# Side-chain replacements in a minibinder designed against NusG

The target was the transcription termination/antitermination protein NusG from Alphaproteobacteria: MSDMTSATDPAWSLVQLKPNGLNTALRNLGRQGFEVFVPRHSVTRRVGGRFRDRLEPLFPGYIFVEVGRAASPWRKINSTLGVARLVQFGSGGPAIVASALVEGLMARCNGDGVLEPISEIAPGDMVRISRGPFADFVAKVETIDKDRRVWMLLDLMGRQTRIAVSARDVSAA

The starting design was a helical minibinder of 66 residues: MSLSEKEKKALEKLKSELKEFSWNPGTFKNLVEFDEEDADLTEEEKKEIYEQVLEEAIEIIDLFLQ

This is the structural model for those sequences.
């Protein structure tokens, strides 16, 4: 039997920023007592034939704002400097984002809101493939692409073969 | 861990919102932070990065919706 969440539990909502509005929104939402979460991640991008390391938002133009905890009513979010609007479903209240999703992202982030690959696979790691025709093979990760595929070299029939598998199908060896 | 119907609707809303963004050098280039280390990027290169970031965000949402 699952327990019901109490009616006073805080919930996360989705907020659209104005252009250049992030720092202004963070200051003004914080002053009003709202908790804010801005997930970012570090990526390497190929642009114009060059590789660049970048810190980028996971969801550009959007932030998560906790409602139901702060003394300020959530309707004040729409008039906050830096905020374009609170995302709503029709005339109802805020579009509530799964607490499990937001809290899961927060648990993977450091104190600056930057997503870390905690216990995740990285280039150079030795991994074991957990399913498929290559199950139980151990290989070194070469790269992890933007589609979250883990690329590695396996020795198959005397030939090195570059394969890709989902990160969900590998574990640290 | 499966998502509730309410959680799926919220993610679908976010996905829909992200799909409606279009590149606008006067408006949206600052939603993907370009700093002084990016000063050598052309506007077209900045657009490429912006589009990749949006595509990746949609892919992340799709993974949760599976």

The site on the target included a largely nonpolar surface (L14, F59, P60, Y62, F89, V97 and L101) and an arginine-rich pair of strands (R45, R50, R52 and R54). The binder's first helix and the far end of its fourth lay on the nonpolar surface, while its acidic middle section faced the arginines. All structures and binding outcomes described here came from computation, not measurement.

Each round made replacements in the binder and was compared with the baseline, the best design up to that point.

## The first and fourth helices

Round 1 introduced E7D and E33D. Binder E7 had rested on target A98, and E33 had made a backbone hydrogen bond with target R54. Predicted stability hardly changed, and the baseline stayed. D7 added a hydrogen bond to the backbone of target A98, whereas D33 only grazed target L22 and R54, so a gain may have offset a loss.

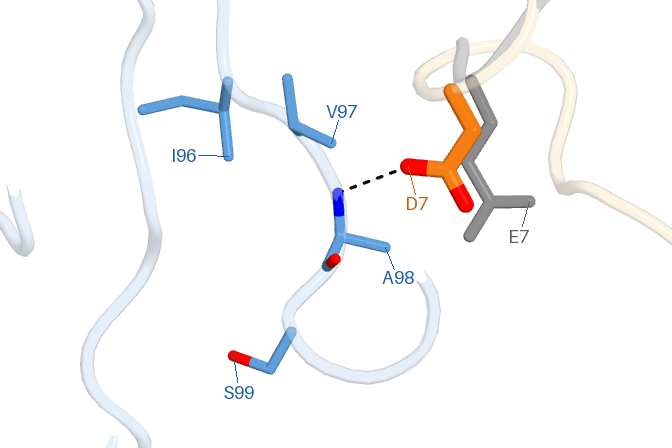
E7D beside target V97 and A98, with the old side chain in gray, the new one in orange and target residues in blue. Dashes in these pictures mark polar contacts in a single prediction; some don't hold up in repeat predictions, and the text doesn't count them.

Round 2 paired E56D with E59K. Binder E56 had formed a salt bridge with target R45 but also lay near the like charge of target E56; binder E59 had no steady contact. The pair was predicted to stabilize the complex and entered the baseline. The shorter D56 kept the salt bridge without the close like charge, a plausible source of the gain. K59 made no steady contact, although an effect of its reversed charge could not be excluded.

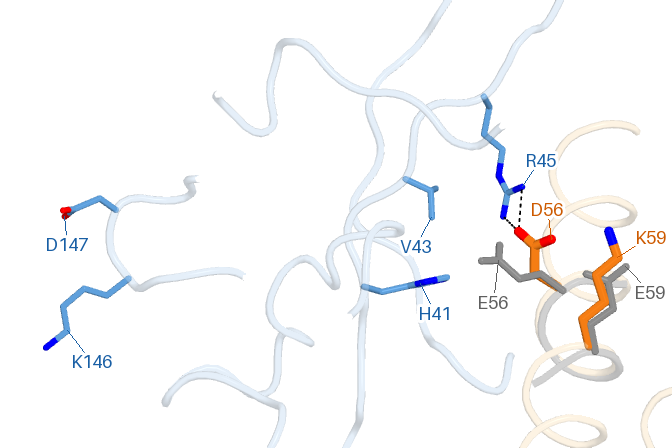
E56D and E59K with target H41, V43, R45, K146 and D147.

Round 3 combined A10V, I60F and F64L. Binder A10 had packed against target F89 and V97, I60 against target L58 and F59, and F64 against target L101 and L105. Together the replacements were predicted to stabilize the complex, and all were carried forward. V10 kept the same partners, F60 additionally reached target L105, and L64 barely met target L101. Moving the aromatic ring one helical turn may have filled this nonpolar surface better, but no replacement was tested alone.

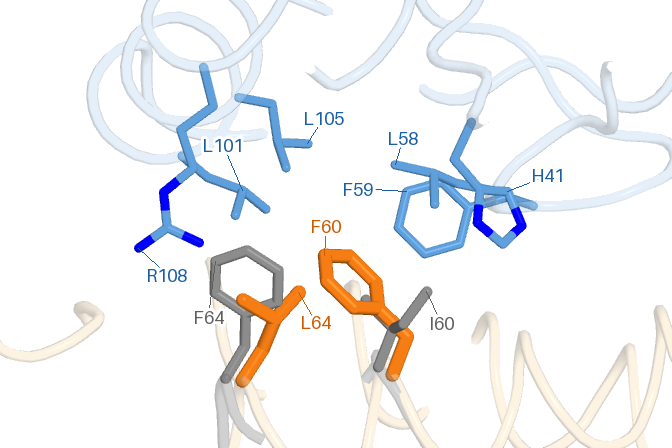
I60F and F64L with target L58, F59, L101 and L105.

In round 4, K13M and L14S altered the first helix. Binder K13 had lain against target V87 and F89, and binder L14 against target L14, F59 and Y62. This variant was predicted to destabilize the complex severely and was discarded. M13 retained only target F89, S14 scarcely reached the target, and binder E7 and L11 lost target L101. A small polar serine probably could not fill the leucine's hydrophobic seat, though K13M may have contributed.

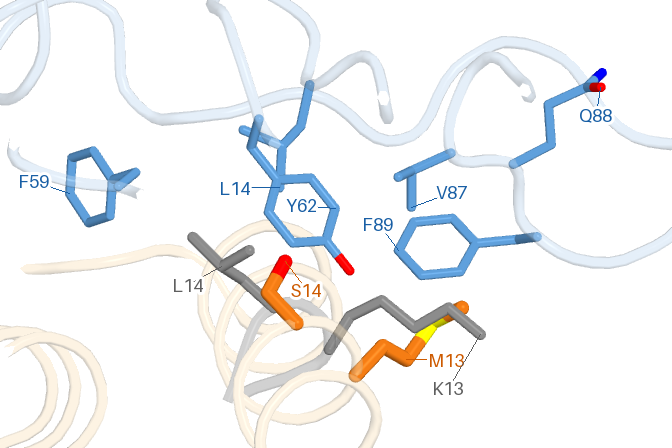
K13M and L14S with target L14, F59, Y62, V87 and F89.

## The central loops and the flanking helices

Round 5 tested F21Y and N30Q. Binder F21 had touched target Y62, while N30 had packed on target P19 and shared a backbone hydrogen bond with target N20. The computed stability was about the same, leaving the baseline in place. Y21 hydrogen-bonded to target Q16, but Q30 largely lost its partners, suggesting an even exchange of polar contacts.

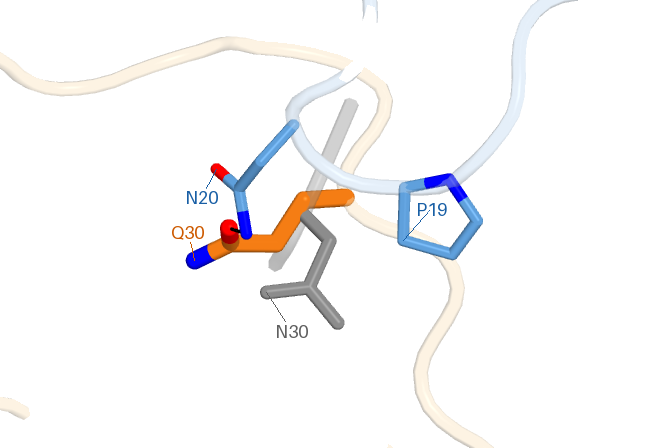
N30Q beside target P19 and N20.

V32Q and V53L followed in round 6. Binder V32 had only brushed target R54 and P60, and V53 had packed against target E56 and P60. The pair was predicted neither to stabilize nor to destabilize the complex appreciably, and was not kept. Q32 hydrogen-bonded to target E56, and L53 lay against target V43 and E56. The binder shifted, forming new salt bridges to target R45 and R54 but losing other contacts, perhaps to accommodate the larger side chains.

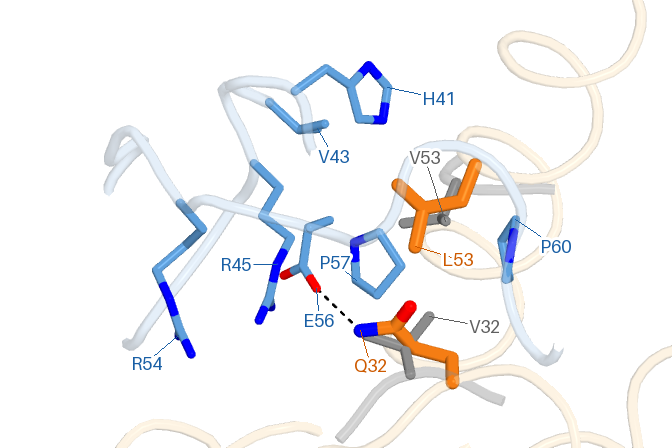
V53L and V32Q with target V43, R45, R54, E56 and P60.

Round 7 returned to E7D, now with V53A. Binder E7 had contacted target A98 and L101, hydrogen-bonding to the latter's backbone, and V53 still lay on target E56 and P60. The combination was predicted to stabilize the complex and became the baseline. D7 bonded to the backbone of target A98 and packed on target L101. A53 barely reached the target, but binder I49 gained packing on target R45, and binder E45 a salt bridge with target R50. The small alanine may have let the fourth helix settle against the strands, although its effect was not isolated.

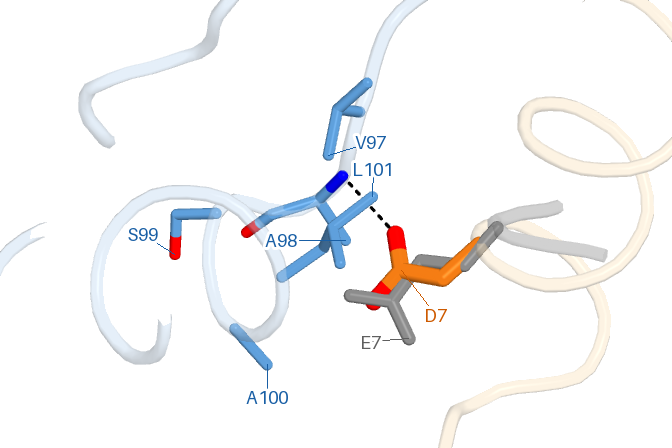
E7D with target V97, A98, A100 and L101.

Round 8 made K9R and E33D. Binder K9 had skimmed target F89; E33 had touched target N20 and hydrogen-bonded to the backbone of target G21 and L22, besides making a backbone bond with target R54. No real change in stability was predicted, so neither was adopted. R9 packed on target F89, while D33 kept only the bond with target R54. The lost bonds were either of little value or balanced by the new packing.

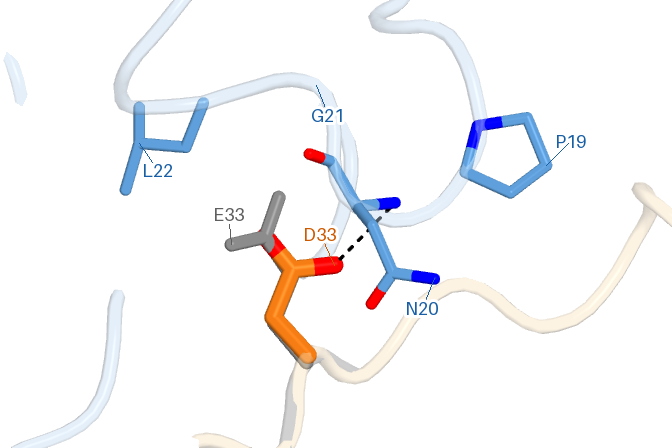
E33D with target P19, N20, G21 and L22.

Round 9 brought together F21L, E33D and A53H. Binder F21 had lightly touched target Q16 and Y62, A53 had lightly touched target R45, E56 and P60, and E33 had the contacts just described. The set was predicted to destabilize the complex and was dropped. L21 and D33 made only glancing contacts, H53 pressed on target V43 and E56, and the binder moved, breaking the salt bridges from its D40 to target R50 and R52. Both larger residues tried at position 53 thus accompanied a shift. Since the leucine variant had been tolerated, bulk alone did not explain the loss.

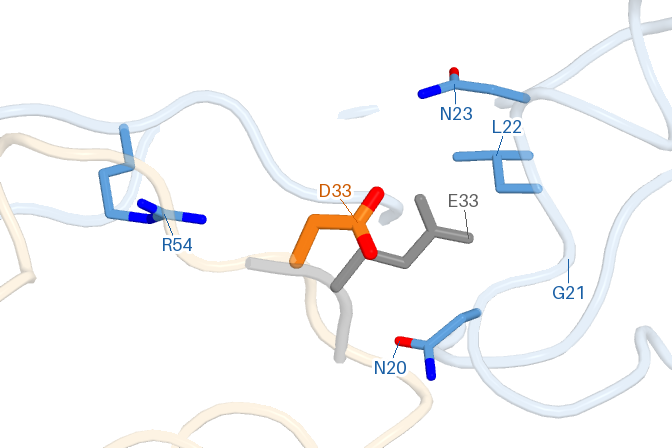
E33D with target N20, G21, L22 and R54.

## The nonpolar surface and the arginine-rich strands

Round 10 comprised V10Y, E45I and E48I. Binder V10 had sat against target F89 and V97. Binder E45 had packed on target V47 and paired with target R50, and E48 had hydrogen-bonded to the backbone of target G48. A large destabilization of the complex was predicted, and the baseline was retained. No reliable binding arrangement emerged, so the cause remained uncertain. Tyrosine may have been too large for its site, and isoleucine could supply neither glutamate's polar interaction.

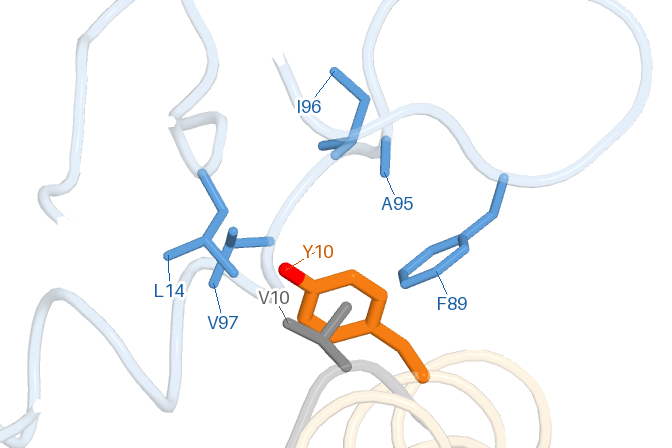
V10Y with target L14, F89, A95 and V97.

In round 11 the replacements were L14H and D56G. Binder L14 had packed against target L14, F59 and Y62, and D56 had paired with target R45. They were predicted to destabilize the complex greatly and were not pursued. The binder could not be placed with confidence. As in round 4, a more polar residue at position 14 accompanied a large loss, but glycine also removed a salt-bridging group and may have weakened the fourth helix.

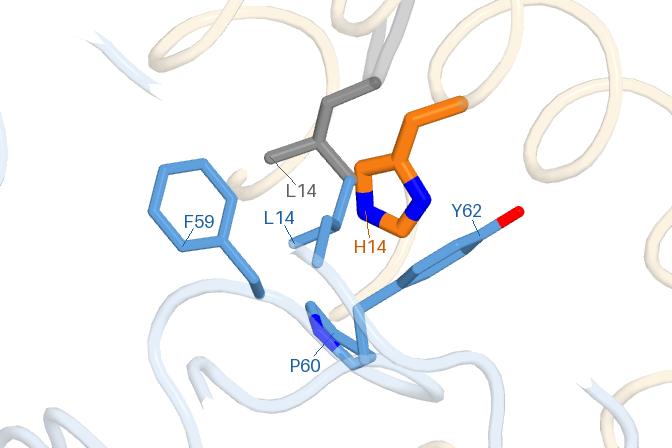
L14H with target L14, F59, P60 and Y62.

## The rim of the interface

Round 12 examined K6E and N30L. Binder K6 had packed on target I96 and hydrogen-bonded to its backbone, and N30 had touched target P19. Predicted stability was essentially level, and the baseline stood. E6 had no steady partner, L30 lay on target G61, and binder E33 traded its bonds to target G21 and L22 for a salt bridge with target R40. These edge contacts appeared exchangeable.

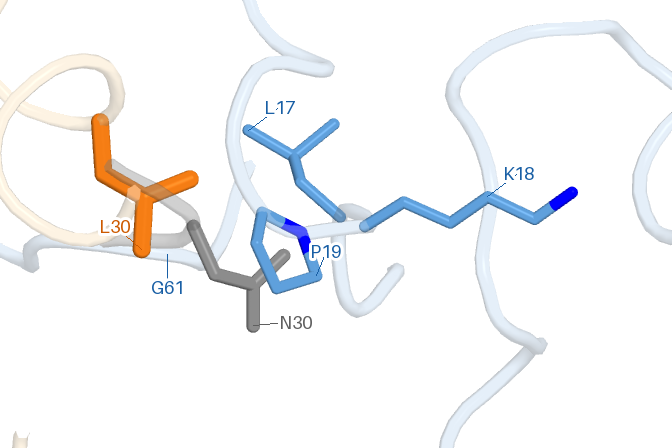
N30L with target L17, K18, P19 and G61, the old binder being superimposed on the new pose.

S4T and Q52E made up round 13. Binder S4 had no regular contact, whereas Q52 had packed on target R45 and hydrogen-bonded to the backbone of target R46. The complex was predicted to be about as stable as before, and both were set aside. T4 also lacked a partner. E52 formed a salt bridge with target R45, but the backbone bond and the bridge from binder E45 to target R50 disappeared, possibly cancelling the benefit.

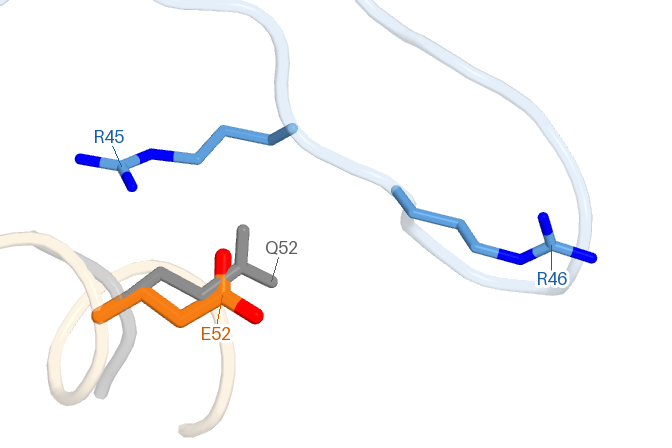
Q52E beside target R45 and R46.

Round 14 applied K13E and D56E. Binder K13 had rested on target V87 and F89, and D56 had bridged to target R45. These replacements were predicted to destabilize the complex and were rejected. Both new residues kept the same partners, although binder L31 lost target P60, so the contacts explained little. The result agreed with the preference for aspartate suggested by round 2, but the charge reversal at position 13 could equally have been responsible.

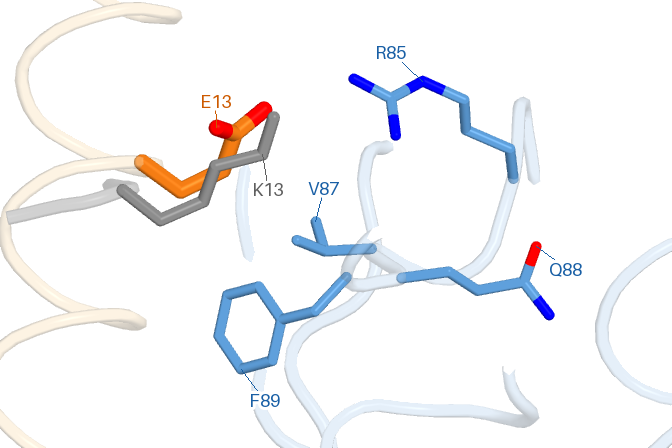
K13E with target R85, V87, Q88 and F89.

Round 15 joined E20Q to F34K. Binder E20 had no steady contact, and F34 had lain against target R54. The pair was predicted to stabilize the complex and passed into the baseline. Neither new side chain held a contact, so any benefit was probably indirect. Binder G26 gained a backbone hydrogen bond with target N20, and N30 engaged target L17 and the backbone of target K18, while binder E33 released target N20, G21 and L22. The second helix may have settled more favorably against this edge.

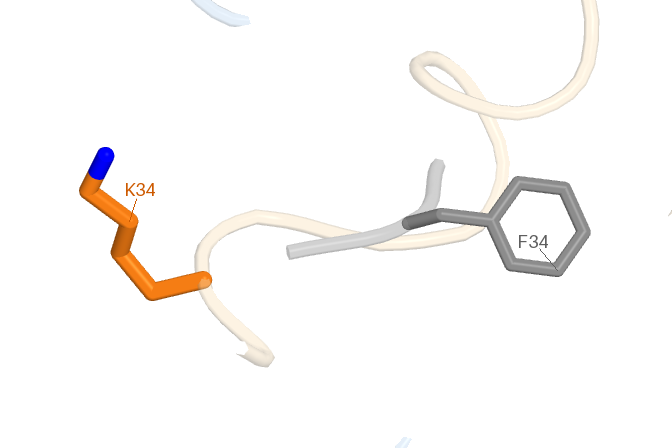
F34K, with the old binder superimposed on the new pose and no target residue near enough to be drawn.

Round 16 revisited K9R and Q52E together. Binder K9 had by then packed on target F89, and Q52 still contacted target R45 and the backbone of target R46. The predicted effect on stability was negligible, and the baseline was unchanged. R9 kept the same packing, and E52 again exchanged the backbone bond for a salt bridge with target R45. As binder D56 already paired with that arginine, another acid may have added little.

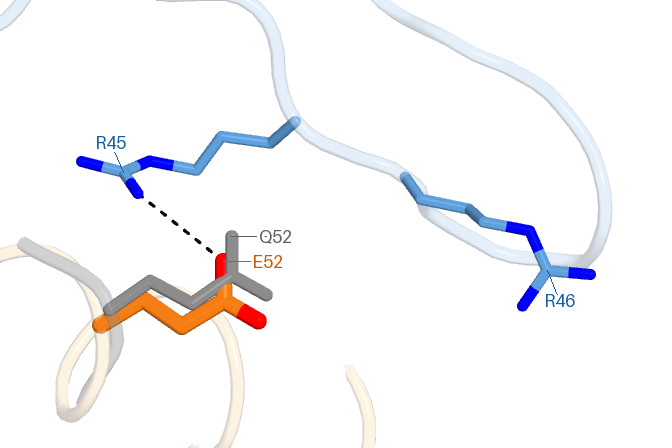
Q52E with target R45 and R46.

Round 17 introduced L3V and I61T. Binder L3 had grazed target L101, and I61 had packed on target F59. The variant was predicted to destabilize the complex and was not retained. V3 made no steady contact, while T61 still touched target F59. A smaller, polar side chain probably covered that aromatic ring less well, though L3V could have shared in the loss.

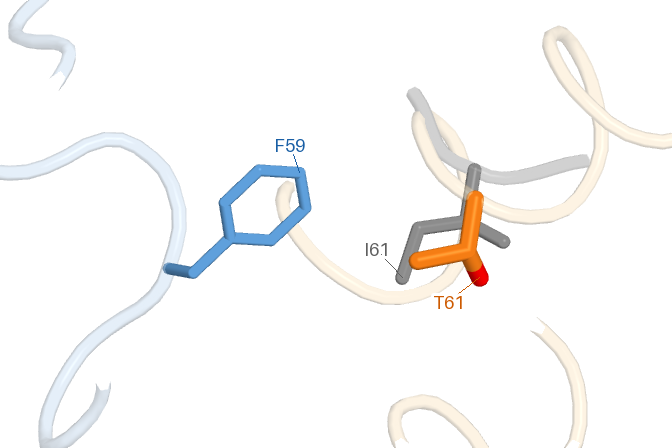
I61T beside target F59.

## The resulting interface

The best design was the baseline set in round 15, carrying E7D, A10V, E20Q, F34K, V53A, E56D, E59K, I60F and F64L. It was predicted to form a far more stable complex than the starting design, with a confidently modelled interface.

Its sequence was: MSLSEKDKKVLEKLKSELKQFSWNPGTFKNLVEKDEEDADLTEEEKKEIYEQALEDAIKFIDLLLQ

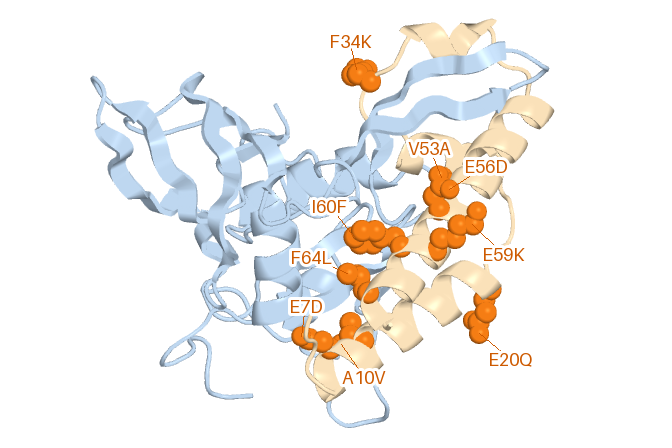
The whole final complex, with the target in pale blue, the binder in pale orange and side chains differing from the start as orange spheres.

Although replacements were always tested in groups, the predictions favored hydrophobic side chains over the nonpolar surface. Binder L14 sat against target L14, F59 and Y62, V10 against target F89 and V97, and I61 against target F59. Binder F60 spanned target L58, F59, L105, L115 and I118. Alongside these, binder D7 bonded to the backbone of target A98, and E17 engaged target Y62 and R85.

Facing the arginines, the predictions favored acids: binder D38 for target R54, D40 for target R52, E45 for target R50 and a short D56 for target R45. A small residue suited binder position 53, while positions 6, 9, 30, 33 and 52 tolerated change. The predictions argued against polar residues at binder positions 14 and 61, large rings at 10 and 53, glutamate at 13 together with 56, and removal of the acids at 45, 48 and 56.